# A helical minibinder against a RelE/ParE family toxin

A phenylalanine projects from a helix at the centre of the binding site, with a tyrosine and two alanines beside it and charged residues around the margin. This surface belongs to the target, a bacterial RelE/ParE family toxin of a type II toxin-antitoxin system. The binder is a 77-residue miniprotein that meets it with two helices. All complexes described here are modelled, and the binding outcomes are predictions drawn from them, not measurements.

Target sequence: MSLAIQKAEFFKQDYATRFAWYVDEAGPEVARRFQAVLDKSLNKLATRPDLGRPRHFRNPRLQGLRSLPVERPFNKLLIFYRADTELLHAVRLIHGARDLPRRLAEPPATE

Starting binder sequence: DEFKEELRERISQLDFAIDFLVVLVKKFEEFLKEVKKKGKMTEEDKKEYKRFKRIIDVIYKILLTQIKELIKLIKKQ

Co-folded model of the target and the binder:
């Protein structure tokens, strides 16, 4: 059984920015694969929400987050999420590891 | 039942692509409003306009493929 997936507005914007980047830098075929692999990764989390690593940030707005890398070859991207008994809440999609508390608190890039 | 599970997966894929298209369309609308306020398109604006059209075309083709796959699944039932 899998949880229903709810995507935060910032998650959708993070995704849109990264998808556009792949269209520009790697072409439409890589962008299509990225969309498919990200969707697969989210459905995997909806089935097994405990797969991600618990994250412990000091910012109260970032409490209760878990993270999981997107599946290969997009595994430099981290899915930040929360889960309850009914829903998987996809919160952010962030590339890289440095300054995660600051980057998580910032609005998505506008490019 | 396998049909119900596959149907759910394809609807998830379609929902995911629609979420992206909505964000893109909103960003495109914002861009067009800014260009209209200026009264003309700069060379950077023309480049950005073409970029929006290219990205929207890619997501449009993804949506078409996903709709075709959904129809195939329904016809097999």
């Amino acid at each position: 059984m899998s949880l229903a997936i709810q995507k935060a507005e910032f998650f959708k914007q993070d995704y849109a920015t990264r998808f556009a980047w792949y269209v520009d830098e790697a072409g439409p075929e890589v962008a299509r694969r990225f969309q498919a692999v990200l969707d697969k990764s989210l459905n995997k989390l909806a089935t097994r929400p405990d797969l991600g690593r618990p994250r412990h940030f000091r910012n109260p707005r970032l409490q209760g987050l878990r993270s999981l890398p997107v599946e290969r070859p997009f595994n430099k991207l981290l899915i930040f999420y929360r889960a309850d008994t009914e829903l998987l809440h996809a919160v952010r999609l962030i590339h890289g590891a440095r300054d995660l508390p600051r980057r998580l608190a910032e609005p998505p890039a506008t490019e | 039942d396998e049909f119900k599970e596959e149907l759910r997966e394809r609807i998830s894929q379609l929902d995911f692509a629609i979420d992206f298209l909505v964000v893109l369309v909103k960003k495109f609308e914002e861009f067009l409003k800014e260009v209209k306020k200026k009264g003309k398109m700069t060379e950077e604006d023309k480049k950005e306009y073409k970029r929006f059209k290219r990205i929207i075309d890619v997501i449009y083709k993804i949506l078409l493929t996903q709709i075709k796959e959904l129809i195939k699944l329904i016809k097999k039932q």

In the starting complex, the binder's first helix runs past the target's Tyr15 and Ala16, while its second crosses the central phenylalanine, Phe19, and reaches the target's Asp24. Each candidate carries replacements in the binder and is compared with the reference, meaning the best design up to that point.

## The first helix opposite the target's Ala16

With leucine in place of Phe20, predicted affinity for the target increases greatly over that of the starting design. Both side chains lie against the target's Tyr15, Ala16 and Phe19, so the visible difference is in their neighbours. The binder's Leu24 now reaches the target's Ala16, its Ile59 meets the target's Phe19, and the backbone of its Phe16 forms a hydrogen bond with the target's Tyr15. A plausible inference is that the aromatic ring holds the surfaces apart and a smaller side chain lets both helices settle. This candidate becomes the reference.

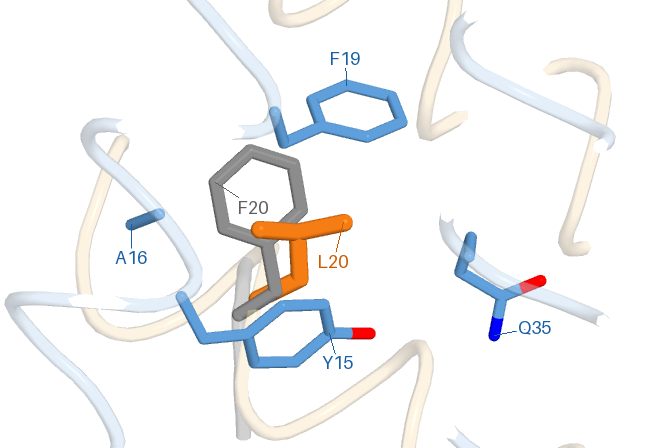
Leucine (orange) in place of Phe20 (gray), with the target's Tyr15, Ala16, Phe19 and Gln35 in blue. Each close-up shows one of several predicted models, with close polar atoms joined by dashes; the text goes by what most predictions agree on, which may be fewer bonds.

As far as binding the target goes, tryptophan in place of Leu24 together with arginine in place of Lys27 is predicted to be beneficial. The tryptophan covers the target's Ala20 as well as Ala16 and donates a hydrogen bond to the Ala16 backbone, which small side chains leave accessible. Whereas the lysine has no lasting partner, the arginine bonds to the target's Gln13 and Thr17 side chains and to the backbone of Gln13 and Thr110. The binder's Ile55 loses the target's Phe19 and Val23, apparently an affordable cost. Neither replacement can be credited alone, and both join Leu20 in the reference.

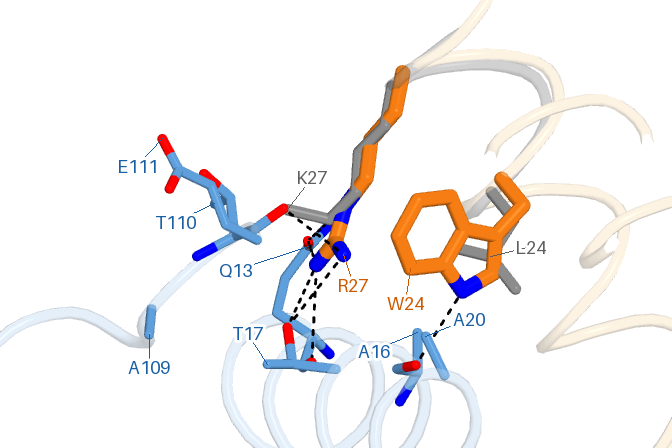
Tryptophan in place of Leu24 and arginine in place of Lys27, near the target's Gln13, Ala16, Thr17, Ala20 and Thr110.

## The patch beside the target's Tyr15, and the binder's periphery

Per the model, methionine in place of Phe16 probably leaves recognition of the target intact. This first-helix phenylalanine sits among the target's Lys7, Phe11, Tyr15, Gln35, Leu38, Asp39 and Leu42. Methionine, flexible and similarly nonpolar, reaches all but Phe11, which suggests that the patch does not require a ring. The reference keeps Phe16.

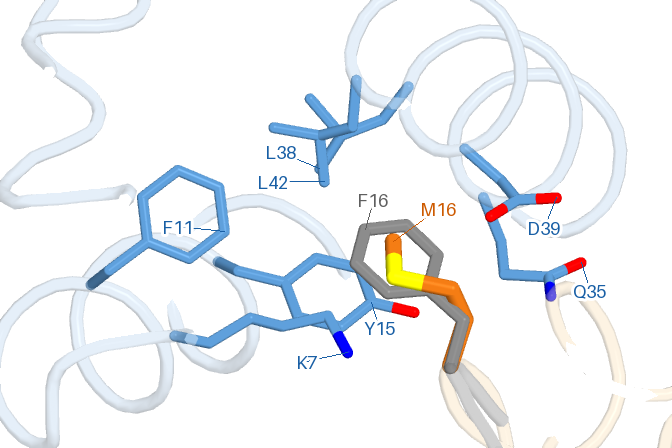
Methionine in place of Phe16, among the target's Lys7, Phe11, Tyr15, Gln35, Leu38, Asp39 and Leu42.

When methionine in place of Phe16 is combined with aspartate in place of Lys50, computed affinity is maintained. The methionine behaves as before, and position 50, on the second helix, has no persistent contact with the target whichever charge it carries. A hydrogen bond from the binder's Gln66 to the target's Gln35 disappears without evident cost. Neither replacement is retained.

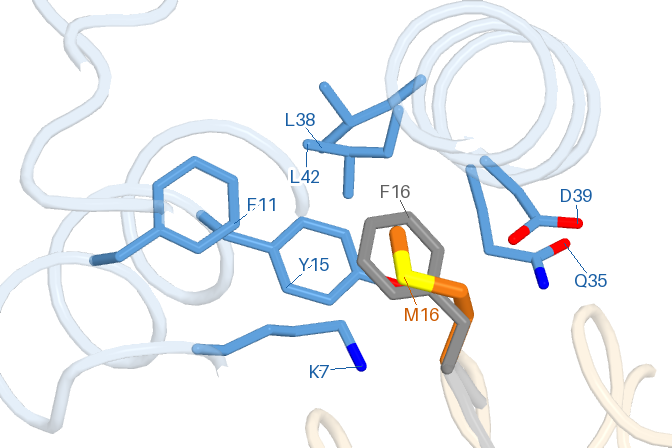
Methionine in place of Phe16, with target residues including Phe11, Tyr15 and Gln35.

For modelled binding, leucine in place of Tyr60 is neutral. Neither side chain engages the target from this second-helix position. The salt bridge between the binder's Arg54 and the target's Asp24 is lost, perhaps harmlessly because the binder's Arg51 still pairs with that carboxylate. The reference is unchanged.

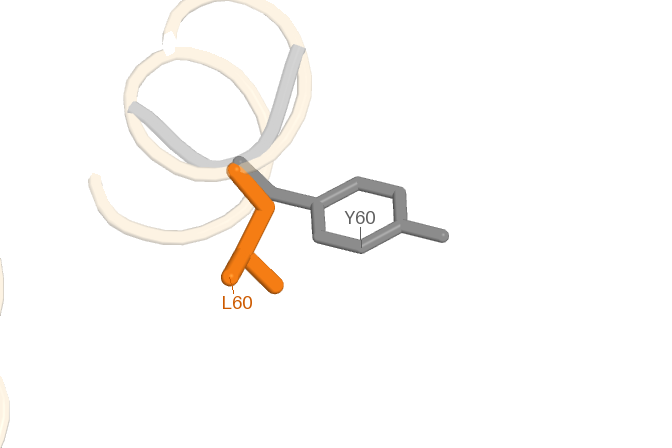
Leucine in place of Tyr60, with no target residue close enough to draw.

Lysine in place of Glu2 is expected to leave recognition of the target as it is. The position lies at the beginning of the first helix, where neither residue makes a stable contact, so the reversed charge presumably has little to act on. Glu2 stays.

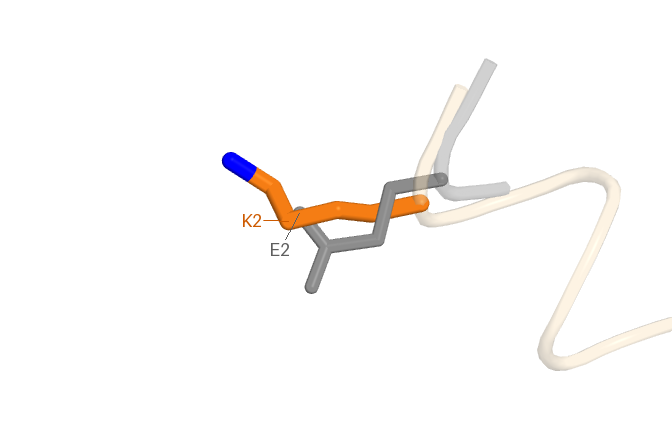
Lysine in place of Glu2, too far from the target for any of its residues to appear.

Following methionine in place of Phe16 and leucine in place of Ala17, predicted affinity holds at the level of the reference. The alanine only grazes the target's Tyr15 and Gln35, whereas the longer leucine rests against Gln35. That target residue, however, loses its contact with binder position 16 and its hydrogen bonds to the binder's Gln66 and Gln13 backbone. The candidate seems to exchange one way of holding Gln35 for another, and it is not carried forward.

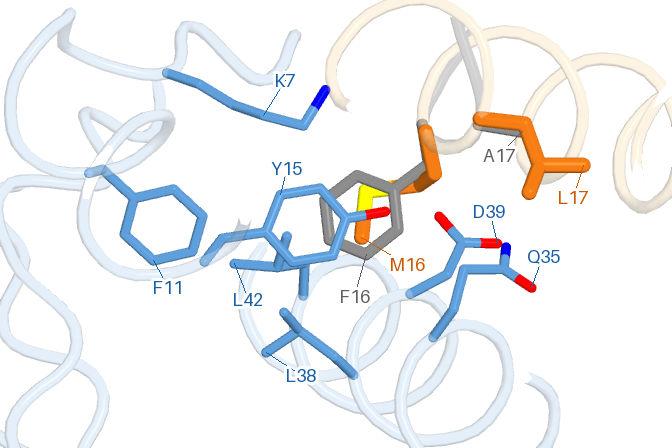
Methionine in place of Phe16 and leucine in place of Ala17, near the target's Tyr15, Gln35 and Leu38.

In terms of binding, leucine in place of Phe16 with alanine in place of Leu20 is computed to be neutral. Position 16 gives up the target's Phe11 and Leu42, and position 20 keeps only the target's Tyr15. Meanwhile the binder's Gln13 meets the target's Asp39, and the binder's Val23 meets the target's Gln13, which may compensate. The result fits the idea that avoiding excess bulk at position 20 matters more than the particular contacts of leucine. The reference stands.

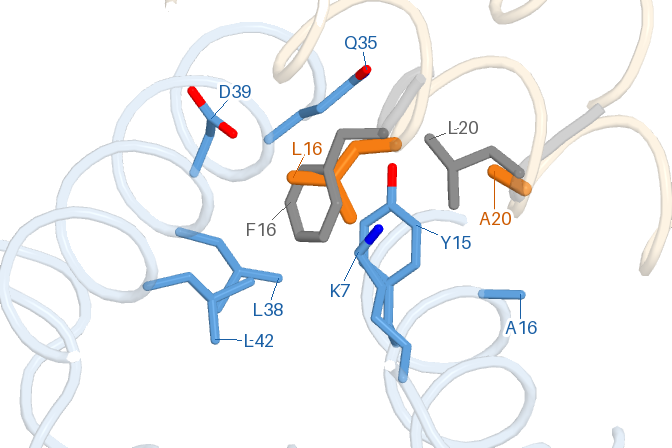
Leucine in place of Phe16 and alanine in place of Leu20, near the target's Tyr15, Ala16, Asp39 and Leu42.

## The polar flank of the first helix

According to the model, tryptophan in place of Asp19 probably impairs recognition of the target. The aspartate forms salt bridges with the target's Lys7 and Lys12. Tryptophan lies against both lysines and the target's Tyr15 but offers no negative charge. The binder's Phe16 also loses its contact with the target's Phe11 and its backbone bond to Tyr15, and the binder's Val23 parts from the target's Lys12. Lost charge pairing is a likely cause, possibly compounded by crowding, and Asp19 is kept.

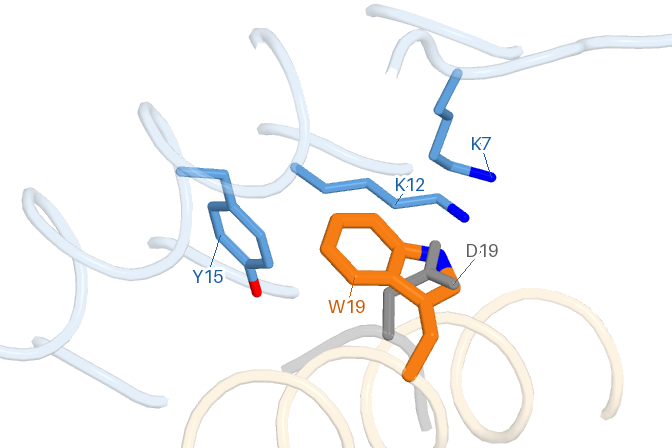
Tryptophan in place of Asp19, beside the target's Lys7, Lys12 and Tyr15.

With methionine in place of Phe16 and tryptophan in place of Arg27, modelled affinity is maintained. The methionine again misses the target's Phe11. At position 27, the hydrogen bonds of arginine give way to an indole ring lying across the target's Gln13, Ala16 and Thr110. Because methionine alone is neutral, this broad contact appears to be an adequate substitute for the polar network. Neither replacement is adopted.

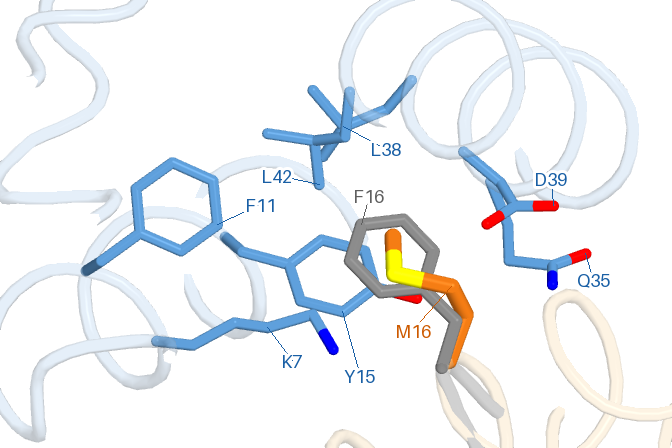
Methionine in place of Phe16, with target residues including Lys7, Phe11 and Leu42.

## Both helices around the target's Gln35 and Asp39

For predicted binding, methionine in place of Gln13 together with alanine in place of Val58 is neutral. The methionine preserves the backbone hydrogen bond to the target's Gln35 and adds a contact with the adjacent Ala36. On the second helix, alanine still touches the target's Phe19 but falls short of its Val23 and Pro28. New contacts elsewhere, including one from the binder's Ile55 to the target's Phe19, may offset the loss. The reference remains the same.

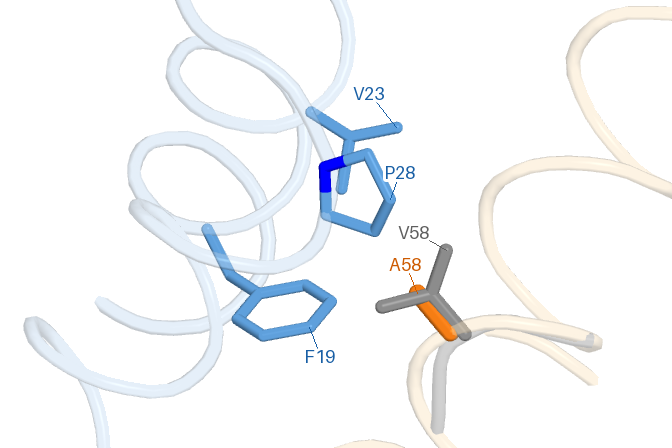
Alanine in place of Val58, facing the target's Phe19, Val23 and Pro28.

The model suggests that aspartate in place of Gln66 leaves recognition intact. The second-helix glutamine forms a hydrogen bond with the target's Gln35, while the shorter aspartate finds no regular partner. That bond also lapses in several other neutral candidates, so it probably contributes little. Gln66 stays in the reference.

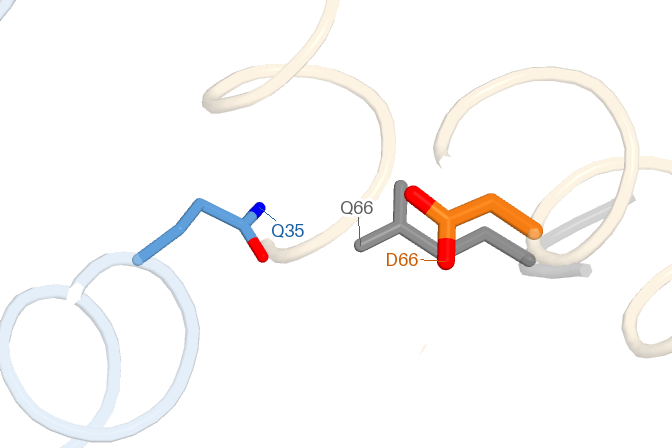
Aspartate in place of Gln66, near the target's Gln35.

Following threonine in place of Phe16, expected affinity is about the same. The small polar side chain loses the target's hydrophobic Phe11, Leu38 and Leu42, but stays against Tyr15 and forms hydrogen bonds with Lys7 and Asp39. The binder's Gln13 adds bonds to the target's Gln35 and Ala36 backbone. Polar interactions at the rim of the patch seem to make up for the nonpolar contact surrendered. The threonine is not retained.

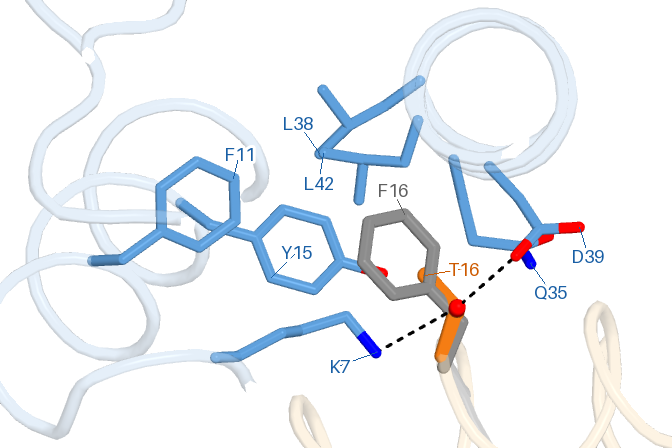
Threonine in place of Phe16, with target residues including Lys7, Tyr15, Leu38 and Asp39.

As for binding, lysine in place of Glu9 is predicted to be neutral. This first-helix glutamate only brushes the target's Asp39. A positive charge might in principle attract that carboxylate, but the lysine forms no lasting contact, and the reference keeps Glu9.

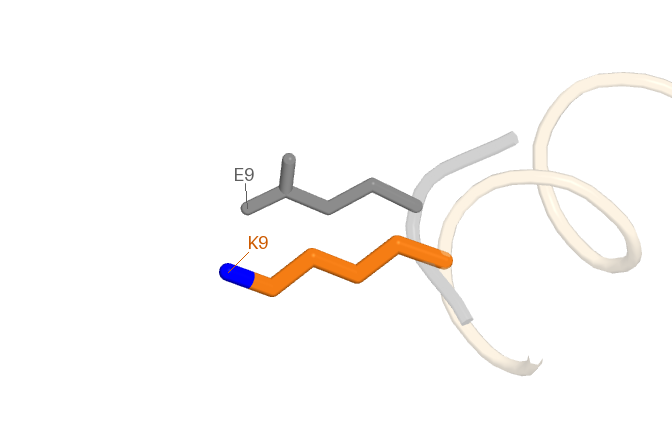
Lysine in place of Glu9, with no target residue near enough to be shown.

Per the model, lysine in place of Phe16 probably preserves recognition of the target. The lysine lies along the target's Lys7 and Tyr15 and forms a salt bridge with Asp39, while giving up the ring's contacts with Phe11, Gln35, Leu38 and Leu42. The binder's Asp19 loses its bridge to the target's Lys12 but keeps the one to Lys7. As with threonine, a polar partner appears to compensate, and the reference is unchanged.

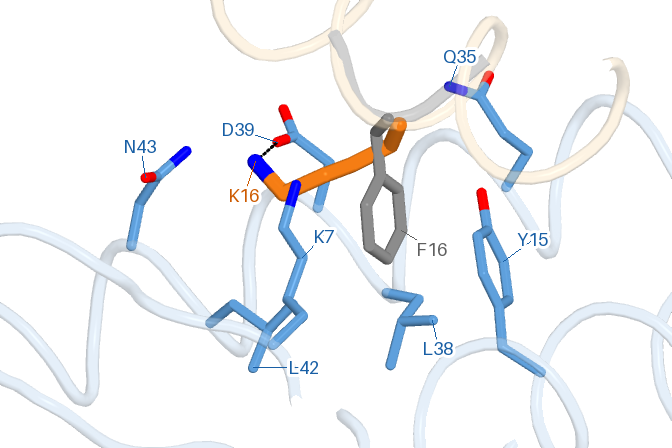
Lysine in place of Phe16, with target residues including Lys7, Tyr15, Asp39 and Asn43.

## Either side of the target's Phe19

With isoleucine in place of Leu20 and tryptophan in place of Val58, predicted affinity decreases. Isoleucine touches the same target residues as leucine. The tryptophan, despite its size, keeps only the target's Pro28 and loses Phe19 and Val23. The binder's Phe16 also loses the target's Phe11 and its backbone bond to Tyr15. The indole may be too large for the space between the surfaces, or the branching of isoleucine close to the backbone may fit poorly; the two effects cannot be separated here. Neither replacement is kept.

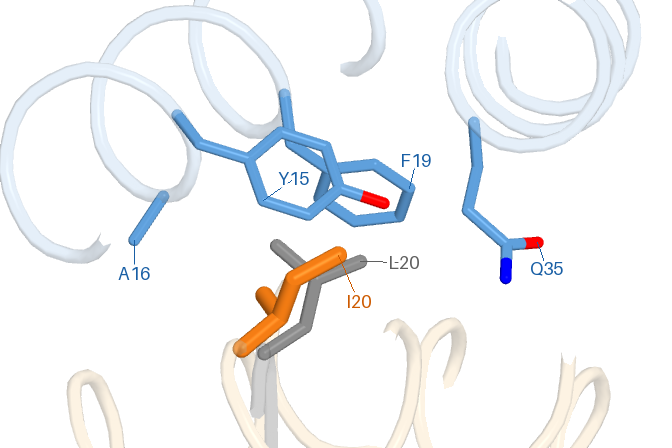
Isoleucine in place of Leu20, with the target's Tyr15, Ala16, Phe19 and Gln35.

## The interface as a whole

The best design overall carries leucine in place of Phe20, tryptophan in place of Leu24 and arginine in place of Lys27. It is predicted to bind far better than the starting design, and its interface is modelled with confidence.

Final binder sequence: DEFKEELRERISQLDFAIDLLVVWVKRFEEFLKEVKKKGKMTEEDKKEYKRFKRIIDVIYKILLTQIKELIKLIKKQ

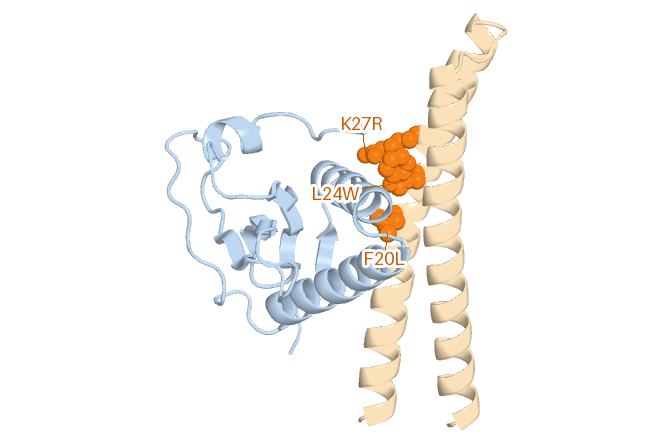
The final complex, with the target in pale blue, the binder in pale orange and the side chains that differ from the start as orange spheres.

The predictions favor a binder whose first helix presents a modest aliphatic side chain at position 20, preferably leucine, to the target's Tyr15, Ala16 and Phe19. They also favor tryptophan at binder position 24, over the target's alanines, combined with a large residue at position 27, where arginine and tryptophan fare similarly. Binder position 19 is best left acidic, opposite the target's Lys7 and Lys12. Position 16 lies within the interface yet accepts aromatic, aliphatic, polar and basic side chains.

On the second helix, the favored design covers the target's Phe19 with the compact hydrophobic residues Val58, Ile59 and Ile62, and sets Arg51 and Arg54 against the target's Asp24. The replacements tried at binder positions 2, 9, 50, 60 and 66 bring no predicted gain. The choices to avoid, on these predictions, are phenylalanine at position 20, a bulky uncharged residue at position 19, and the combination of isoleucine at position 20 with tryptophan at position 58.